# Fitting a minibinder to a DUF3562 domain-containing protein

The surface this binder covered was a largely hydrophobic patch, formed by two helices and their connecting loop and rimmed with polar and charged side chains. The target was a DUF3562 domain-containing protein from Intrasporangiaceae, and the binder had 77 residues. All structures and binding effects here were computed, not measured in a lab.

Target sequence: MFTINVDHVVTNIAADLCVRYPQVACERIEAMVATARERMEATNTHPEFLAPLIEHAVRIELHDLAGAPVPPTSATC

Starting binder: SVISEAKIERVIELLREALAGFEELVDSLRAPVTKLLSRAKSPKEGREIILELWNTVRAEGFVKDEAKYEEIMKVLQ

Computed backbone of the complex, before any changes:
Amino acid sequence: MFTINVDHVVTNIAADLCVRYPQVACERIEAMVATARERMEATNTHPEFLAPLIEHAVRIELHDLAGAPVPPTSATC
Amino acid sequence: SVISEAKIERVIELLREALAGFEELVDSLRAPVTKLLSRAKSPKEGREIILELWNTVRAEGFVKDEAKYEEIMKVLQ
Repeated sequence: MFTINVDHVVTNIAADLCVRYPQVACERIEAMVATARERMEATNTHPEFLAPLIEHAVRIELHDLAGAPVPPTSATC
Repeated sequence: SVISEAKIERVIELLREALAGFEELVDSLRAPVTKLLSRAKSPKEGREIILELWNTVRAEGFVKDEAKYEEIMKVLQ
């Protein structure tokens, strides 16, 4: 039986965004994801919708803040 | 299922029109919309699922065409 664990989903979204936006502190990205989750849970009881909605909303904020995501292979400077 | 595949596809196309400019989001929403609507036990349940999604996307500022809500609900009658 498949169940959606929203905490696990949120953690995975934040981890992925931290990799894609190393120029933004991971703690900041985690806060952005948590804020989006809280906001969206106010109007939606179907966790299946949360992952794409949270990810997209946070990506918009990150793109405005930091520009395009860093490619998967990044060199340490 | 009570809601046909054709109706589910129509709902997704109307969402694409309603969320113009957010094609990646709509692509990501296809799977959960299809899953939840295919499992709905009645057209009323389908309308409730979409109402919750709509309220969330509207609150996030993703809705570009408010009139599409009535079109979607008509499909799910």

Each round mutated the incumbent, meaning the best binder so far, and was judged against it.

## Helix 2 and the target's Phe49

In round 1, swapping in Val33→Arg left the design a far weaker predicted binder. Valine, on helix 2, rested against the target's Phe49, and so did arginine. The contacts alone did not explain the loss, but a long, charged side chain was probably hard to accommodate beside that ring.

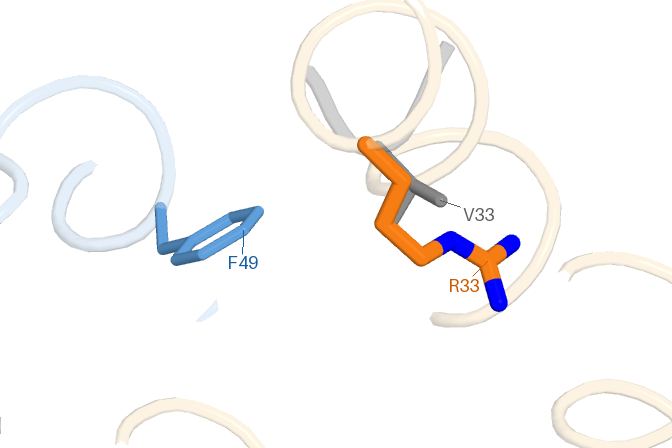
Val33→Arg beside target Phe49, with the old side chain in gray, the new one in orange and the target in blue. Dashes in these pictures mark polar contacts in a single prediction; the text follows the consensus of the predictions, so the two can differ.

What Leu29→Phe did in round 2, basically, was reduce predicted binding. One turn away from position 33, leucine touched the target's Pro52 and Leu53, while phenylalanine reached only Pro52. Both are hydrophobic, so the flat ring was presumably a poorer fit than the branched chain.

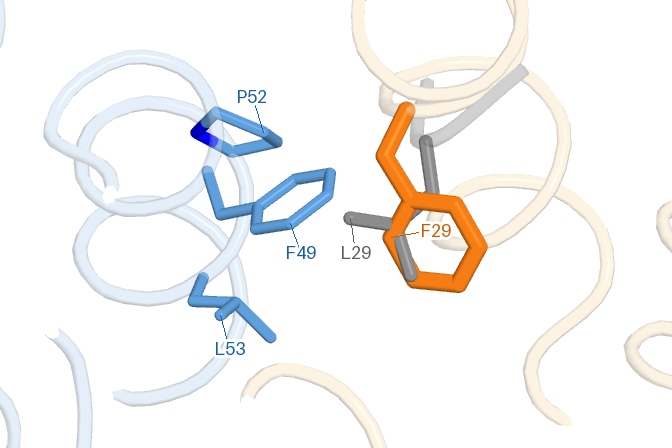
Leu29→Phe with target Phe49, Pro52 and Leu53.

In the modelled complex, round 3's Val33→Ala variant bound about as favorably as the incumbent. Alanine still reached the target's Phe49. Taken with the arginine result, this suggested that a small nonpolar side chain was enough here. Valine stayed.

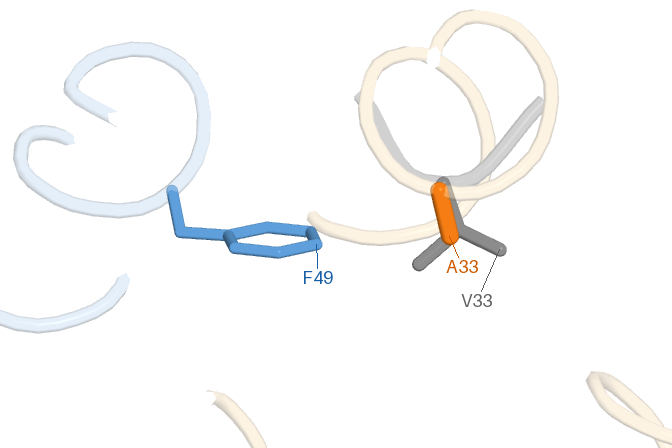
Val33→Ala beside target Phe49.

Relative to the incumbent, Leu36→His + Leu53→Tyr made the predicted interaction far weaker in round 4. Leu36 on helix 2 had lain against the target's His46, Glu48 and Phe49; histidine kept His46 and hydrogen-bonded to Glu48, but lost Phe49. The binder's position 53, on helix 3, touched Phe49 before and after. New contacts elsewhere, with the target's Asn44 and Leu53, did not compensate. Added polarity around the ring may have been costly, though neither mutation was tested alone.

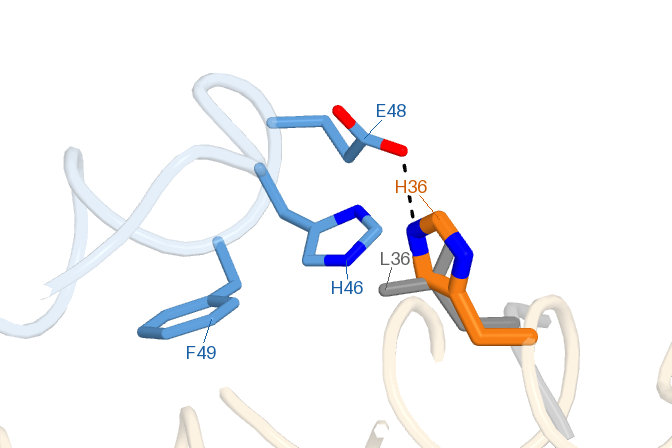
Leu36→His with target His46, Glu48 and Phe49.

Round 5 swapped in Leu36→Phe + Ile49→Gln, leaving a weaker predicted binder. Phenylalanine kept leucine's partners, but glutamine, on helix 3, only grazed the target's His46 and Phe49, where isoleucine had sat snugly. The binder's Glu52 also lost its hydrogen bond to target His46, although contacts appeared with target Asn44 and Pro52. Thinner hydrophobic cover at position 49 was a plausible cause, as was extra bulk at 36. The starting design remained the incumbent.

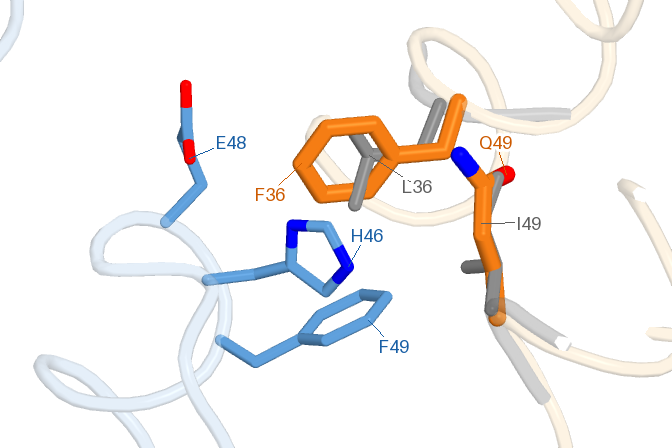
Leu36→Phe + Ile49→Gln with target His46, Glu48 and Phe49.

## The binder's loops and the target's His56

Round 6 tried Phe22→Ser, which boosted predicted binding and was carried forward. This loop phenylalanine had leaned on the target's His56 and Ile60. Serine gave up that packing for a hydrogen bond to His56, and the binder's Ser28 settled against target Pro52. Histidine can donate or accept hydrogen bonds, so a polar partner may have suited this edge better.

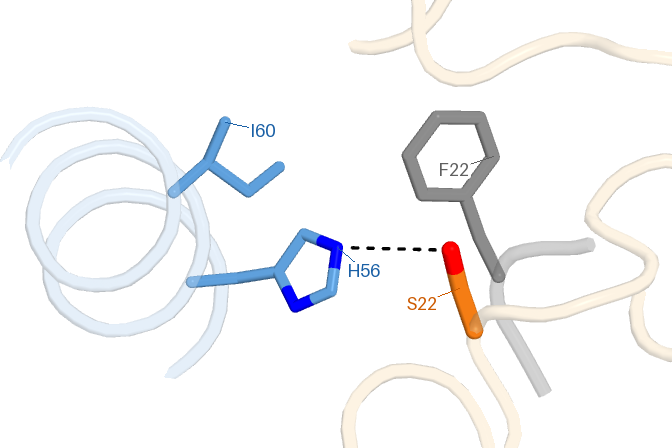
Phe22→Ser with target His56 and Ile60.

In round 7's models, the Leu36→Asn + Phe62→Thr variant bound less favorably than the new incumbent. Asparagine kept only Phe49 of leucine's target partners. Phe62, in a binder loop, had covered the target's His56, Ala57 and Ile60, whereas threonine just brushed His56. The binder's Ser22 lost its hydrogen bond too. Both mutations removed hydrophobic surface, so either could have been responsible.

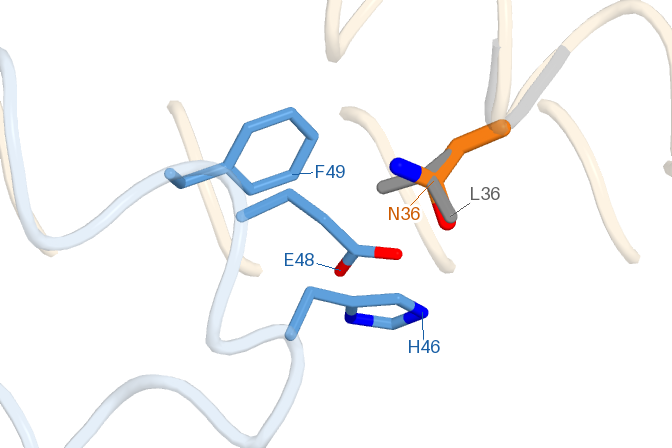
Leu36→Asn with target His46, Glu48 and Phe49.

## In and beside the target's connecting loop

Compared with the incumbent, Pro32→Asn weakened the computed interaction in round 8. Proline, on helix 2, nestled against the target's Glu48 and Phe49. Asparagine kept both and added a hydrogen bond to the Glu48 backbone, so the local contacts did not explain the result. Perhaps that bond failed to repay the cost of stripping water from an amide.

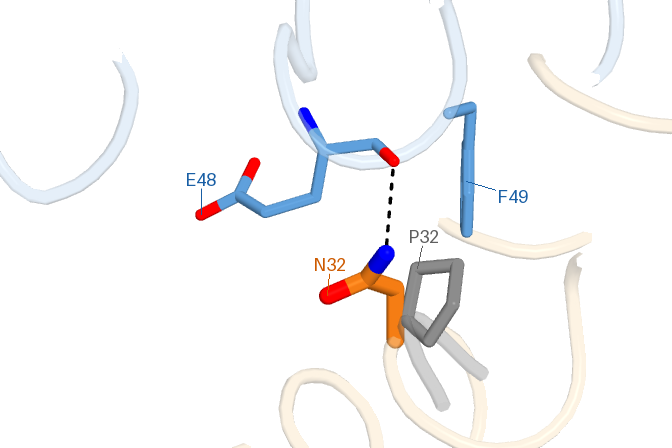
Pro32→Asn with target Glu48 and Phe49.

Swapping in Glu52→Ser in round 9 gave a stronger predicted binder, which became the incumbent. From helix 3, glutamate had hydrogen-bonded to the target's His46 and to both the side chain and backbone of Thr45. Serine kept the Thr45 bonds and exchanged His46 for Asn44. The binder's Thr56 also gained packing against target Asn44 and a hydrogen bond to its backbone. The shorter side chain likely let helix and loop fit together more closely.

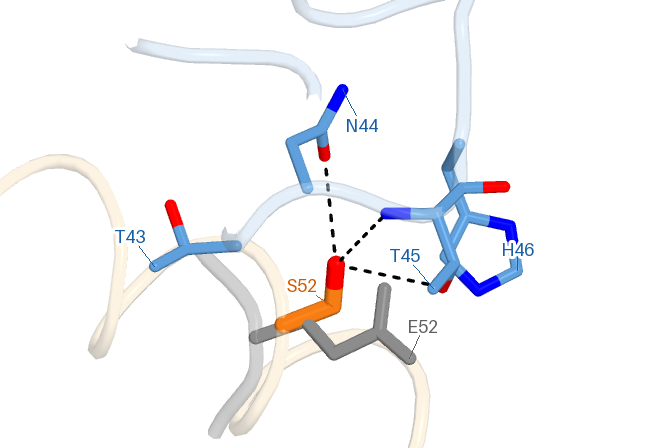
Glu52→Ser with target Thr43, Asn44, Thr45 and His46.

## Along helix 2 and around the rim

In round 10, what Leu25→Gln did was sharply reduce predicted binding. Leucine, early in helix 2, spanned the target's Pro52, Leu53 and His56. Glutamine touched and hydrogen-bonded to His56 but let go of the two nonpolar residues, and the binder's Ser22 and Ser28 lost their contacts with target His56 and Pro52, respectively. A hydrogen bond was apparently a poor substitute for leucine's packing.

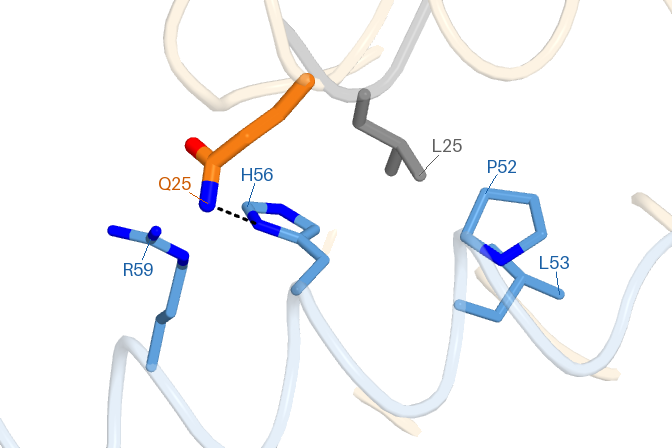
Leu25→Gln with target Pro52, Leu53, His56 and Arg59.

Modelled with the target, round 11's Ser22→His + Lys35→Tyr variant bound more favorably than the incumbent, and both mutations were kept. Histidine preserved the hydrogen bond to the target's His56 and added packing against it. On helix 2, lysine had made no lasting contact, whereas tyrosine lay against the target's Phe2 and Glu48. The binder's Asn55 also picked up target Thr43. Both rings plausibly widened the interface, but their contributions could not be separated.

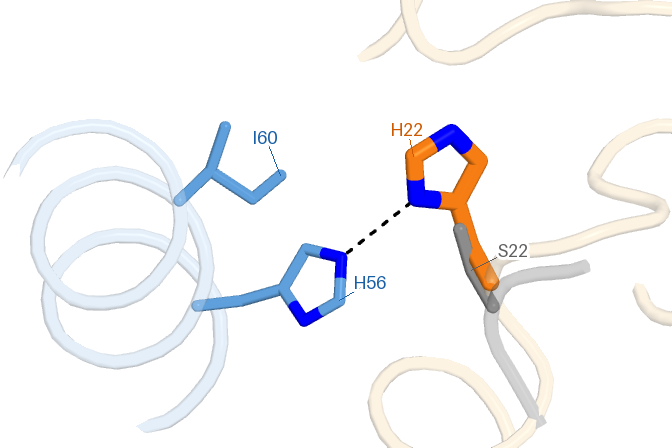
Ser22→His with target His56 and Ile60.

Relative to that incumbent, Glu24→Ala made the predicted interaction neither appreciably stronger nor weaker in round 12. This helix 2 glutamate had formed a salt bridge with the target's Arg59 in the starting design, but by now hardly reached it. Alanine made no stable contact, so there was probably little left to lose. Glutamate stayed.

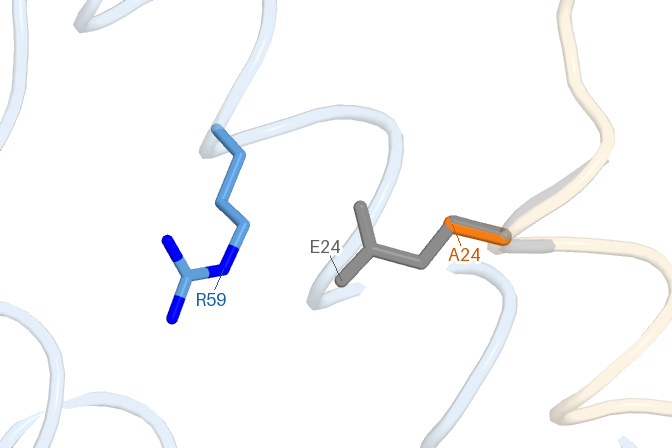
Glu24→Ala beside target Arg59.

Swapping in Phe62→Met in round 13 left a roughly equal predicted binder, and it was not adopted. Methionine held the target's His56 and Ala57 but not Ile60, and the binder's Asn55 slipped off target Thr43. A sizeable hydrophobic side chain seemed sufficient in this loop, even without a ring.

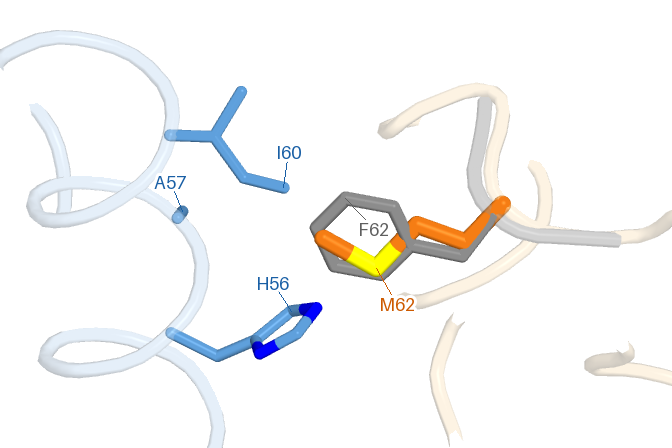
Phe62→Met with target His56, Ala57 and Ile60.

## Helix 3 and the middle of the patch

The effect of Tyr35→Ile + Ser52→Asn in round 14 was to reduce predicted binding. Isoleucine lost tyrosine's hold on the target's Phe2 and Glu48. Asparagine kept the bonds to target Thr45 and touched His46, but neither it nor the binder's Thr56 engaged target Asn44 any longer. Contacts gained in rounds 9 and 11 disappeared together, so the blame could lie with either mutation.

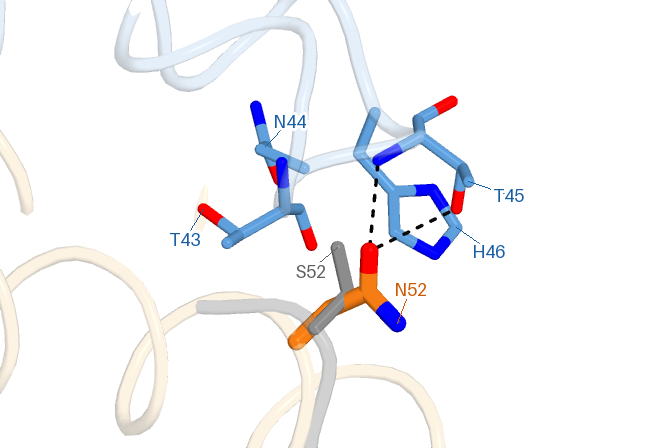
Ser52→Asn with target Thr43, Asn44, Thr45 and His46.

In round 15's computed complex, the Asn55→Ser variant bound about as well as the incumbent. Both side chains reached from helix 3 to the target's Thr43, suggesting that the amide added nothing special. Asparagine stayed.

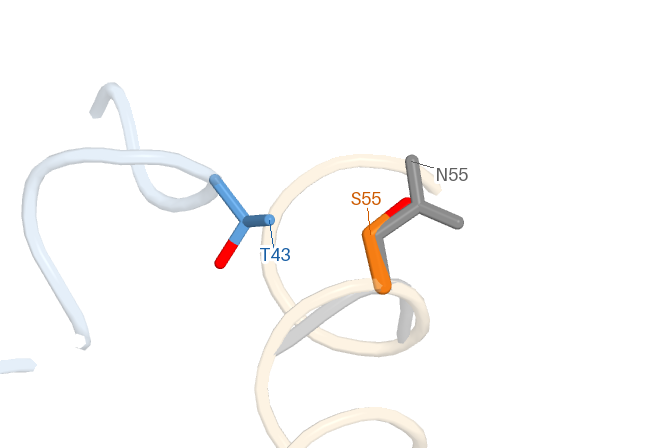
Asn55→Ser beside target Thr43.

Against the incumbent, round 16's Pro32→Glu made the predicted interaction far weaker. The binder docked differently: where proline had met the target's Glu48 and Phe49, glutamate instead formed a salt bridge with target Arg39 and touched target Met40 and Leu53. An acid next to the target's Glu48 and an aromatic ring may have made the original arrangement unfavorable.

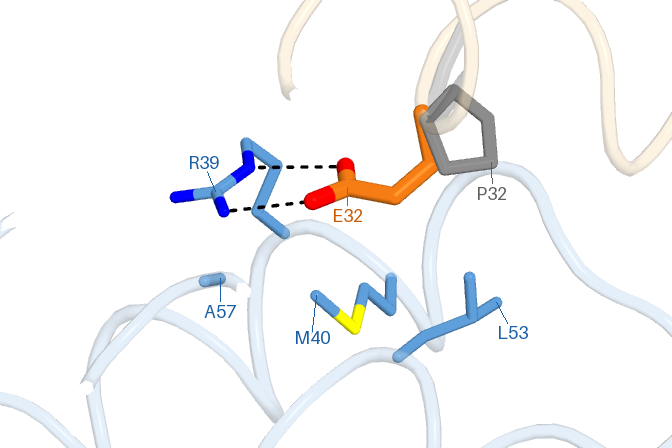
Pro32→Glu, with the old binder overlaid on the new pose, near target Arg39, Met40, Leu53 and Ala57.

## The whole interface

The best design came from round 11. It differed from the start by Phe22→His + Lys35→Tyr + Glu52→Ser and was predicted to bind far better, with a confidently modelled interface.

Final binder: SVISEAKIERVIELLREALAGHEELVDSLRAPVTYLLSRAKSPKEGREIILSLWNTVRAEGFVKDEAKYEEIMKVLQ

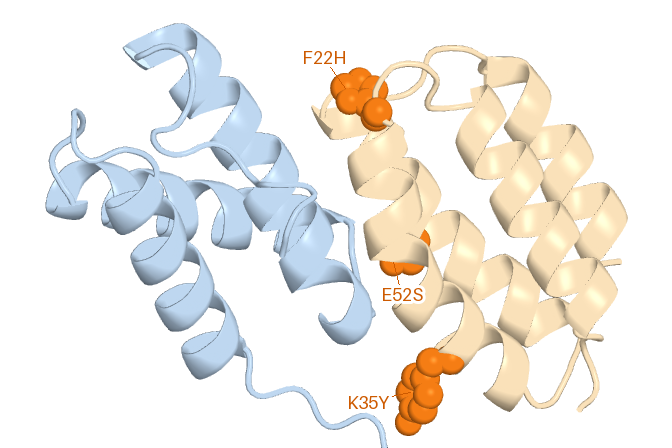
The final complex, with the target in pale blue, the binder in pale orange and side chains that differ from the start as orange spheres.

The predictions favored nonpolar cover over the target's Phe49, Pro52 and Leu53. On the binder, that meant leucines at 25 and 29, proline at 32 and valine or alanine at 33. The binder's Leu36, Ile49 and Leu53 looked worth keeping too, although they were changed only in pairs, and either phenylalanine or methionine served at 62.

Around that core, the models preferred serine at binder position 52, facing the target's loop, and a hydrogen-bonding residue at 22, facing target His56. Histidine at 22 together with tyrosine at 35 did best. Binder positions 24 and 55 tolerated smaller side chains, while the binder's Thr56 and Glu60 bonded to target Thr43 and Arg39, respectively, but were never varied.

The predictions argued against charged or polar side chains in the core, and against a ring at binder position 29. Several such polar mutations gained a hydrogen bond or salt bridge and still lowered predicted binding, so polar contacts looked best placed at the rim, with the hydrophobic center left intact.